Q: The target is BsaWI restriction endonuclease type 2 domain-containing protein, from Parcubacteria group.

Target sequence: MTYKDVINLYEKYRKIYKTDTYKYISKILREVKIIHYQDFLKNPTPKKDHEQSWKPFKGNALERLIDYILKEKIEEMGLRLINGKKVDRTEPKNLSIELQTVKRNLSIDFGKFGFHIPDVDLIIYNPNNFKVIAVISSKSSMRERIKVELSLKQILMEHIL

Starting minibinder: GVKIRAYDSDGEVLGPDEPILKLIPDYDWVPEPFDEDDDDDDDIPQLYLVVTAKNDDKPTYTFEILADGDNIIDAILNIIKKTQQ

This is the structural model for those sequences.
């Protein structure tokens, strides 16, 4: 089972739940687990049970499904969503002028809060002015950033007082 | 369900009476850091995400969100919509 198969299953449920399909991610993932188990029984990995194979797949499948759904919903709002890790890994000269501008605006507008591109998973920006309006990060990506923000607050309070 | 905790640009935790929290649907607002569940429930998977949202004319807010997969999309979209209004 591939991550594309998960997206295709979501689209199958879209025929049933229409615009509400995104509210049924837990149901869709339960069916994904059943299919993943059937594939595991056909091609078992040595010294692994299904749960050990499933947990990494579930995490990645959920992340891709969230990205897929959010992209559609964000674009319906007239905004754009991009993957922060992909933008970070691409050399500046290989980015479009639009994405170079978005990357620069992220640094300007969010850099004072300790946000660095490697630490953000998703970037939401306005395509009319290329300003970043929001960033989304996972727990692991945010642990360092939250600590930096709290430390900076302590330093500022000490200097003001 | 959905648990939410918000911070201003200075890193101070917002109280439940803050206008931005009243414009977002009533979620379980928590004053303390989340008690994270180490075990994932396969039937109701939970996600921990942090959303920082900026509007040029309004304060920047950071939101910690702990929600199941069925509610996480609406939680994110509601934050984006209300911070941009």
């Amino acid at each position: 089972m591939t991550y594309k198969d998960v997206i295709n299953l979501y689209e199958k449920y879209r025929k049933i739940y229409k615009t509400d399909t995104y509210k049924y991610i837990s149901k869709i993932l339960r069916e994904v687990k059943i299919i993943h188990y059937q594939d595991f029984l056909k091609n078992p990995t040595p010294k692994k049970d299904h749960e050990q194979s499933w947990k990494p797949f579930k995490g990645n499948a959920l992340e891709r499904l969230i990205d897929y759904i959010l992209k559609e919903k964000i674009e319906e709002m007239g905004l754009r969503l991009i993957n922060g890790k992909k933008v970070d890994r691409t050399e500046p000269k290989n980015l479009s002028i639009e994405l170079q501008t978005v990357k620069r605006n992220l640094s300007i507008d969010f850099g004072k809060f300790g946000f660095h591109i490697p630490d953000v998973d998703l970037i939401i920006y306005n395509p009319n002015n290329f300003k970043v309006i929001a960033v989304i990060s996972s727990k692991s990506s945010m642990r360092e950033r939250i600590k930096v923000e709290l430390s900076l607050k302590q330093i500022l309070m000490e200097h003001i007082l | 369900g959905v648990k939410i905790r918000a911070y201003d640009s200075d890193g101070e935790v917002l109280g439940p009476d803050e206008p931005i929290l009243k414009l977002i649907p009533d979620y379980d607002w928590v004053p303390e850091p989340f008690d994270e569940d180490d075990d994932d429930d396969d039937d109701i998977p939970q996600l921990y995400l942090v959303v920082t949202a900026k509007n040029d004319d309004k304060p920047t807010y950071t939101f910690e969100i702990l929600a199941d997969g069925d509610n996480i999309i609406d939680a994110i979209l509601n934050i984006i919509k209300k911070t941009q209004q």

All structures and binding outcomes here are computed, and none has been tested by experiment.

What comes of giving the binder methionine in place of Thr52, aspartate in place of Lys54 and glutamate in place of Asp56?

A: Affinity is expected to stay level. In the binder's second strand, Met52 touches more of the target, but its backbone hydrogen bond moves from target Val135 to Ile133 as the pose shifts. Asp54 loses target Asp109 and Phe110, and loop residue 56 loses its salt bridge to target Lys131.

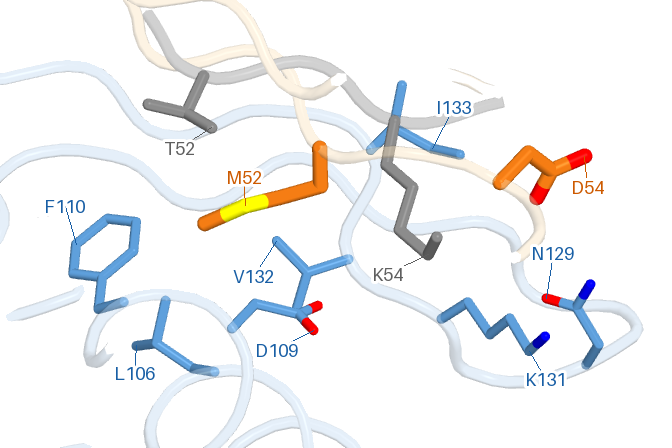
Methionine in place of Thr52 and aspartate in place of Lys54 near target Phe110 and Ile133, with old side chains gray, new ones orange and target residues blue. Here and below, any dashes link polar atoms that lie close in one sampled model; some don't hold up in repeat predictions, and the text doesn't count them.

Q: And aspartate in place of Glu36, glutamate in place of Asp43 and glutamate in place of Val50?

A: No real change in affinity is predicted. Loop residue 43 releases target Arg30, while 36 stays unengaged. Strand residue 50 keeps its hydrogen bond to target Ser137, which needs only the backbone.

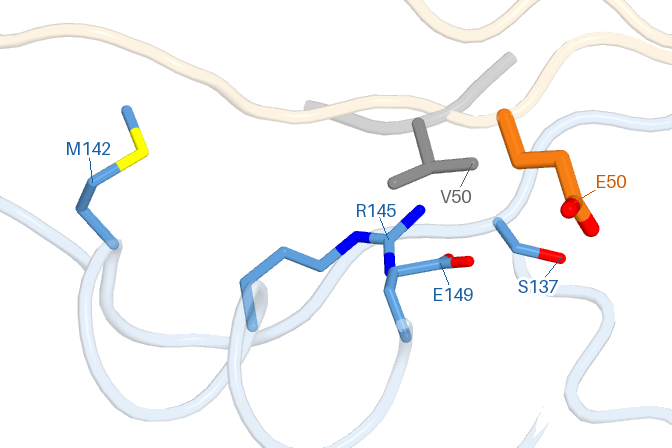
Glutamate in place of Val50, near target Ser137 and Met142.

Q: What about lysine in place of Asp42, isoleucine in place of Lys54 and leucine in place of Lys81?

A: Expected affinity holds steady. Reversing the loop charge at 42 removes both a salt bridge to target Lys33 and a possible repulsion from target Glu51. Ile54 trades target Phe110 for Val132, and helix residue 81 leaves target Met77.

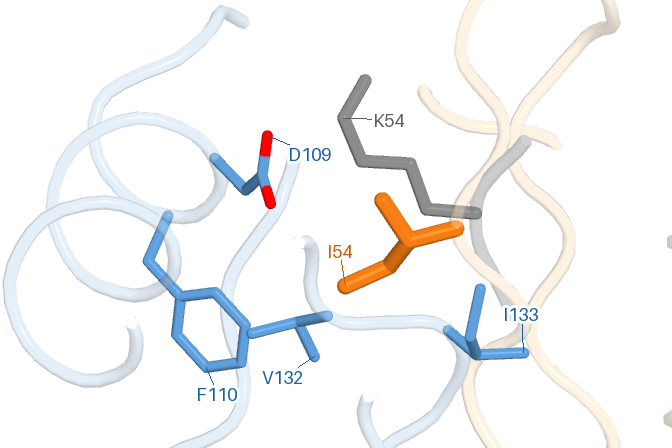
Isoleucine in place of Lys54, beside target Asp109 and Val132.

Q: Histidine in place of Gly11, arginine in place of Lys54 and valine in place of Leu77?

A: These should leave affinity about the same. Arg54 adds a salt bridge to target Asp109, but binder Asp40 loses one to target Lys58. The shorter Val77, in the second helix, only grazes the target, and loop residue His11 finds no partner.

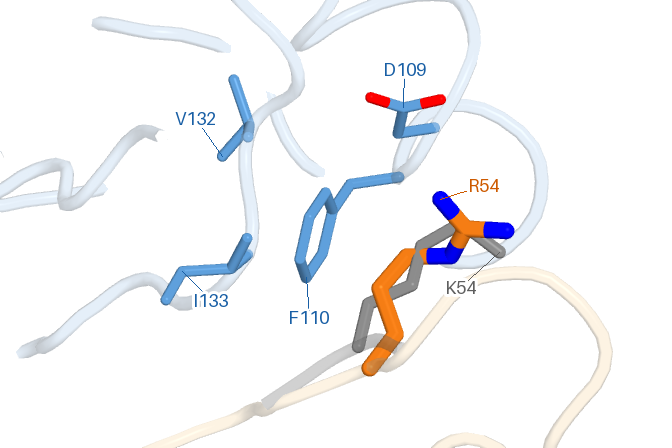
Arginine in place of Lys54, beside target Asp109 and Phe110.

Q: In that helix, how about valine in place of Ile73, tryptophan in place of Asp74 and tyrosine in place of Leu77?

A: The prediction is for similar affinity. Val73 loses target Ile66 and Leu70, and Trp74 gives up a hydrogen bond to target Tyr22. Tyr77 reaches target Met77, perhaps compensating.

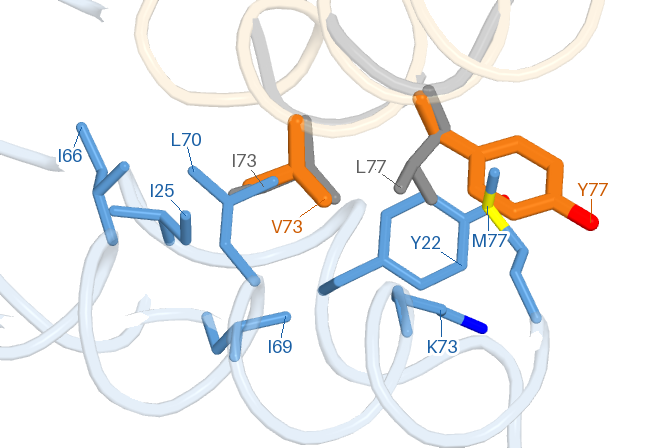
Valine in place of Ile73 and tyrosine in place of Leu77, facing target Ile69, Lys73 and Met77.

Q: Serine in place of Lys54, asparagine in place of Asp56 and phenylalanine in place of Ile80?

A: This candidate is expected to reduce affinity. Ser54 keeps only its backbone bond, and Asn56 turns the salt bridge with target Lys131 into a hydrogen bond. In the helix, Phe80 touches more hydrophobic target residues, including Ile74 and Leu79. The ring may crowd that pocket, but its effect is not isolated.

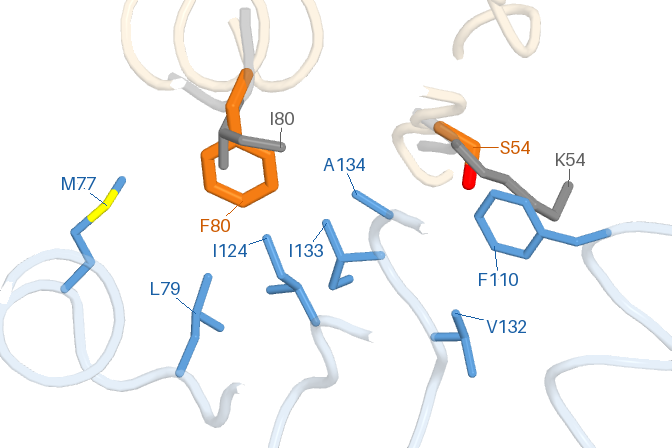
Phenylalanine in place of Ile80 and serine in place of Lys54, with target Met77, Phe110 and Ile133.

Q: Arginine in place of Asp10, glutamine in place of Thr52 and phenylalanine in place of Glu64?

A: Predicted affinity hardly moves. Gln52 extends to target Phe115 and Ile117, third-strand Phe64 meets target Glu149 and Leu152, and loop residue Arg10 brushes target Leu156. Losing the salt bridges of binder Asp40 and Asp56 may offset this.

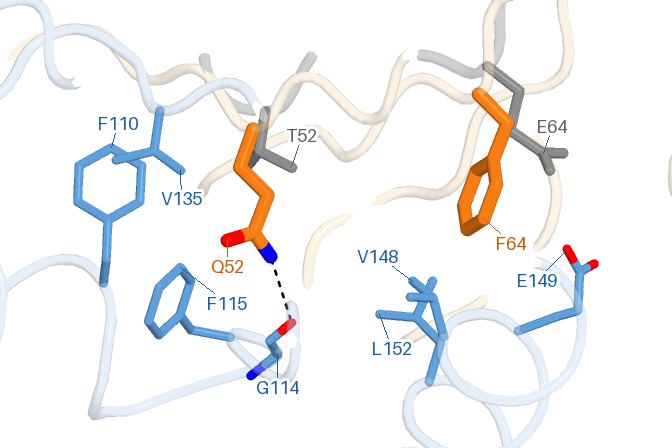
Glutamine in place of Thr52 and phenylalanine in place of Glu64, near target Phe115 and Leu152.

Q: Lysine in place of Glu12, leucine in place of Val50 and glutamate in place of Asp70?

A: Again, comparable affinity is expected. Leu50 adds target Met142, and loop residue 12 remains free. In the helix, Glu70 still bonds to target Ser26 but loses the hydrogen bond to the target's Ile25 backbone.

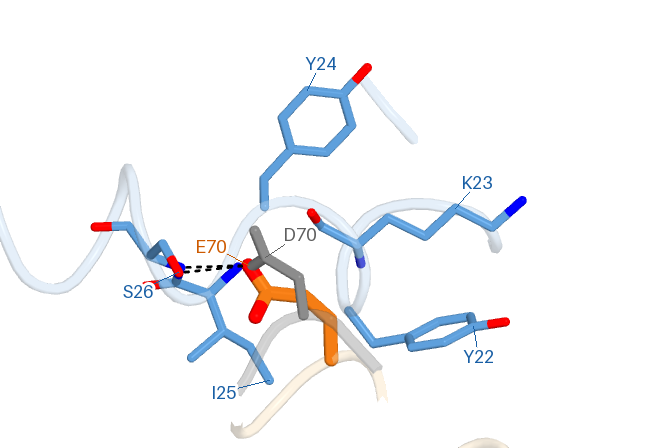
Glutamate in place of Asp70, beside target Lys23, Ile25 and Ser26.

Q: Threonine in place of Val50, valine in place of Ala53 and isoleucine in place of Thr60?

A: Together they are expected to enhance affinity, and this candidate becomes the parent sequence. Loop residue 60, previously unengaged, now rests against target Phe110 and Phe113, whose rings suit a hydrophobic side chain. Thr50 adds target Met142, while strand residue Val53 makes only light contact. The pose shifts, pairing binder Glu36 with target Arg143. Covering the rings plausibly helps, though no replacement can claim sole credit.

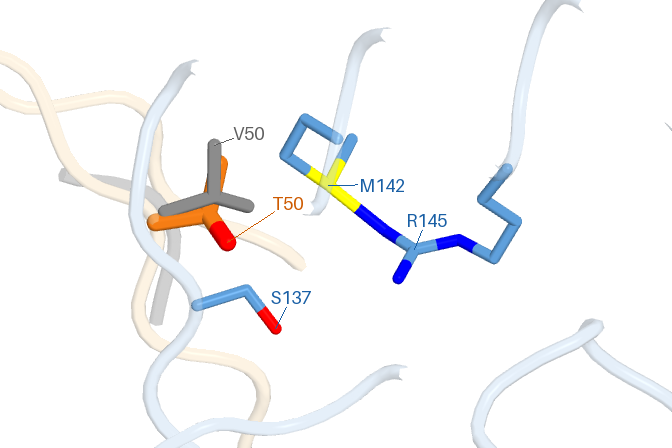
Threonine in place of Val50, near target Ser137 and Met142.

Q: On that parent, what of leucine in place of Thr50, leucine in place of Ile60 and leucine in place of Lys81?

A: Affinity is predicted to match the parent's. Leu60 covers the same rings, and Leu81 touches target Met77 as lysine does. Leu50 keeps its backbone bond but loses target Met142.

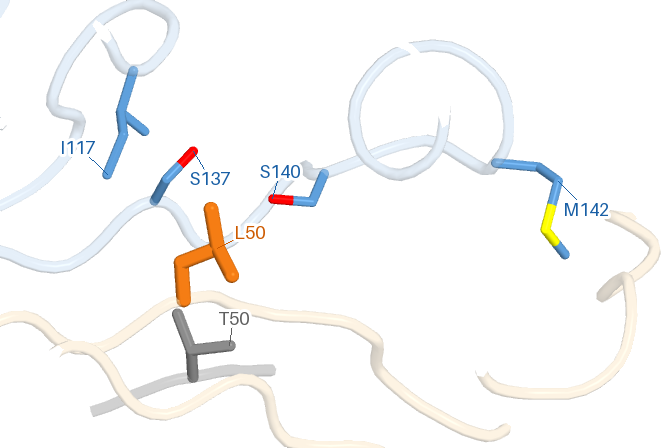
Leucine in place of Thr50, near target Ser137 and Met142.

Q: Glutamate in place of Asp41, aspartate in place of Leu49 and leucine in place of Lys81?

A: Little difference in affinity is expected. Loop residue 41 loses a salt bridge to target Lys55, strand residue 49 leaves target Ile136, and Leu81 keeps target Met77. Those losses appear tolerable.

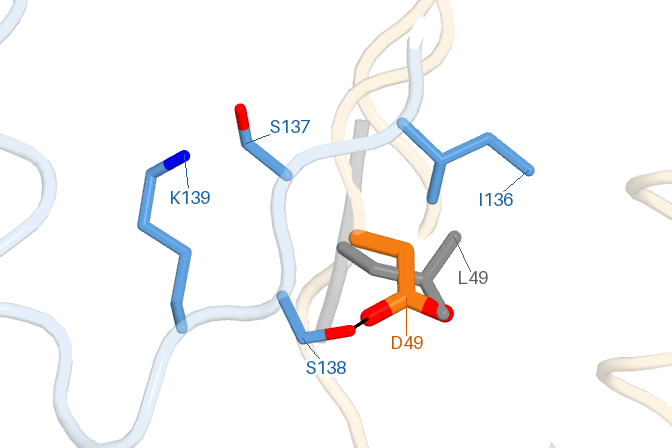
Aspartate in place of Leu49, alongside target Ile136 through Lys139.

Q: Phenylalanine in place of Asp39, phenylalanine in place of Leu49 and histidine in place of Asp74?

A: Enhanced affinity is expected, making this the new parent sequence. The replacements' own contacts don't explain it: loop residue Phe39 is unengaged, Phe49 only skims target Ile136, and His74 loses the hydrogen bond to target Tyr22. The gain may come from the binder's first strand, where Arg5 now forms a salt bridge with target Glu149 and Tyr7 lies against target Glu149 and Leu152.

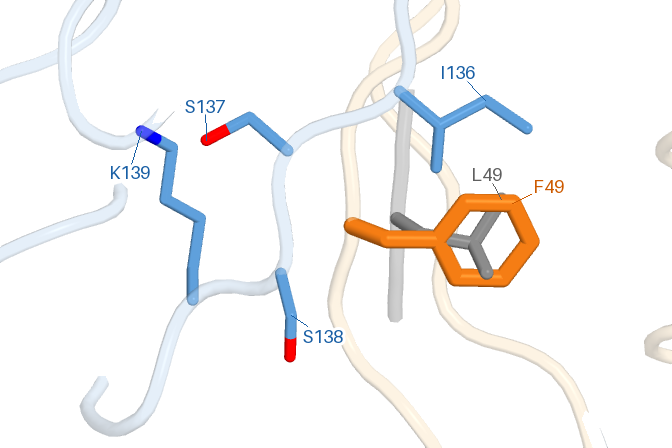
Phenylalanine in place of Leu49, alongside target Ile136 through Lys139.

Q: Tyrosine in place of Phe34, histidine in place of Phe49 and tryptophan in place of Ile60?

A: Affinity is expected to fall. Loop residue 34 stays free, His49 touches lightly, and Trp60 meets the same rings as isoleucine. However, binder Tyr7 loses target Leu152, and binder Pro45 loses target Ser26 and Leu29. Tryptophan's bulk could be disturbing the fit.

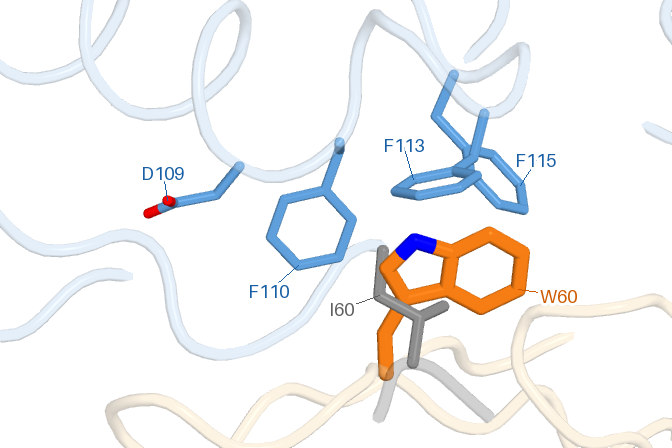
Tryptophan in place of Ile60, against target Phe110 and Phe113.

Q: Aspartate in place of Glu36, phenylalanine in place of Leu47 and threonine in place of Tyr48?

A: The predictions point to reduced affinity. Asp36 is unengaged, and Phe47 retains target Leu62. Its strand neighbor Thr48 loses the backbone bond to target Lys139 and the contact with target Arg145. The pose shifts, and binder Arg5 and Tyr7 lose their partners.

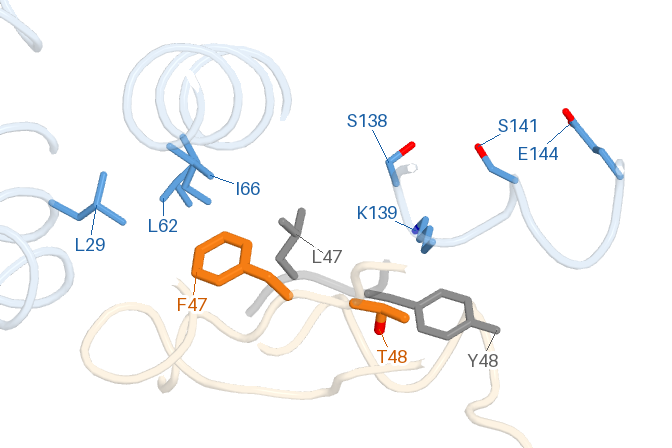
Threonine in place of Tyr48 and phenylalanine in place of Leu47, near target Lys139 and Leu62.

Q: Phenylalanine in place of Tyr7, glutamate in place of Pro45 and phenylalanine in place of Leu77?

A: This combination is expected to reduce affinity. Without the hydroxyl, residue 7 no longer holds target Glu149 or Leu152. Loop residue Glu45 swaps target Ser26 and Leu29 for a salt bridge to Lys58, and Phe77 trades target Leu70 for Met77. The new charge pair may not repay the lost packing.

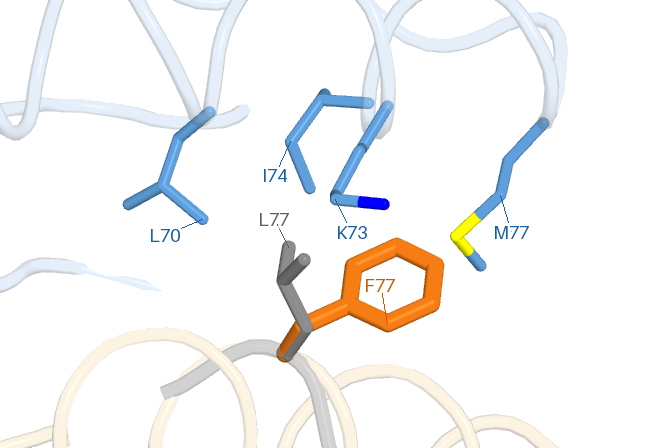
Phenylalanine in place of Leu77, among target Leu70, Lys73, Ile74 and Met77.

Q: Glutamate in place of Phe34, valine in place of Tyr48 and valine in place of Leu77?

A: Lower affinity is predicted. Glu34 touches nothing steadily, and Val77 loosens its hold on the target's helix. Val48 keeps the backbone bond but loses target Arg145, and binder Arg5 and Tyr7 again detach as the pose shifts. Both smaller residues at 48 bring this pattern, suggesting that tyrosine steadies the arrangement.

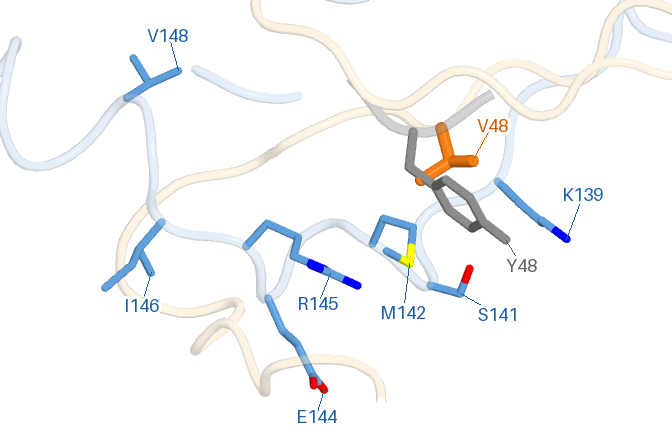
Valine in place of Tyr48, near target Lys139 and Arg145.

Q: Tyrosine in place of Asp35, valine in place of Thr52 and tryptophan in place of Gly69?

A: Expected affinity is essentially unchanged. Val52 adds target Phe115, helix residue Trp69 spreads across target Ile25, Leu29 and Leu62, and loop residue Tyr35 stays free. These gains may be cancelled as the pose shifts and binder Arg5 and Tyr7 leave target Glu149.

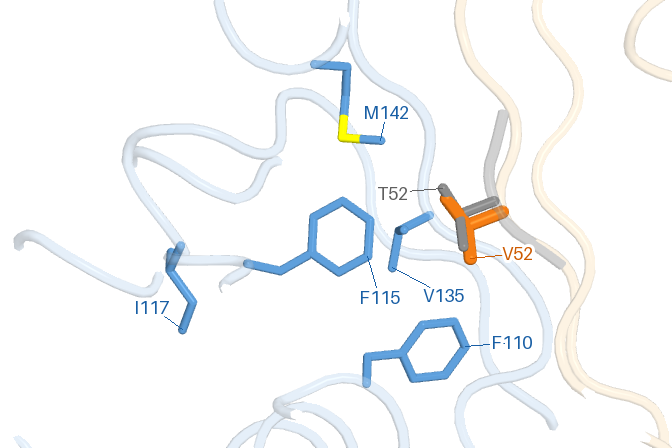
Valine in place of Thr52, near target Phe110, Phe115 and Val135.

Q: Which design comes out best?

A: The parent sequence carrying Phe39, Phe49, Thr50, Val53, Ile60 and His74. Its interface is confidently predicted, and it is expected to enhance affinity over the start.

Final sequence: GVKIRAYDSDGEVLGPDEPILKLIPDYDWVPEPFDEDDFDDDDIPQLYFTVTVKNDDKPIYTFEILADGDNIIHAILNIIKKTQQ

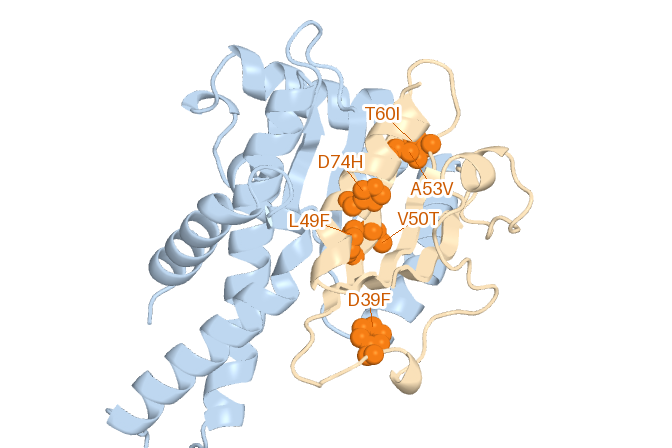
The final complex, with the target pale blue, the binder pale orange and side chains that differ from the start as orange spheres.

Q: What does this target want from a binder?

A: The predictions favor a strand whose backbone, at binder positions 48, 50, 52 and 54, pairs with target Lys139, Ser137, Val135 and Ile133. Side chains at 50 and 52 can vary, but tyrosine is preferred at 48. They also favor isoleucine or leucine at 60 over target Phe110 and Phe113, with binder Arg5 and Tyr7 engaging the helix bearing target Glu149 and Leu152.

In the binder's helix, aliphatic Ile72, Ile73, Ile76 and Leu77 cover the hydrophobic face around target Ile66 and Leu70, while an acidic residue at 70 bonds to target Ser26. Salt bridges from the acidic loop look largely expendable.

Avoid shrinking Tyr48, and be wary of tryptophan at 60, phenylalanine at 80, or replacing Tyr7 and Pro45. Each accompanies weaker predicted binding, though always alongside other replacements.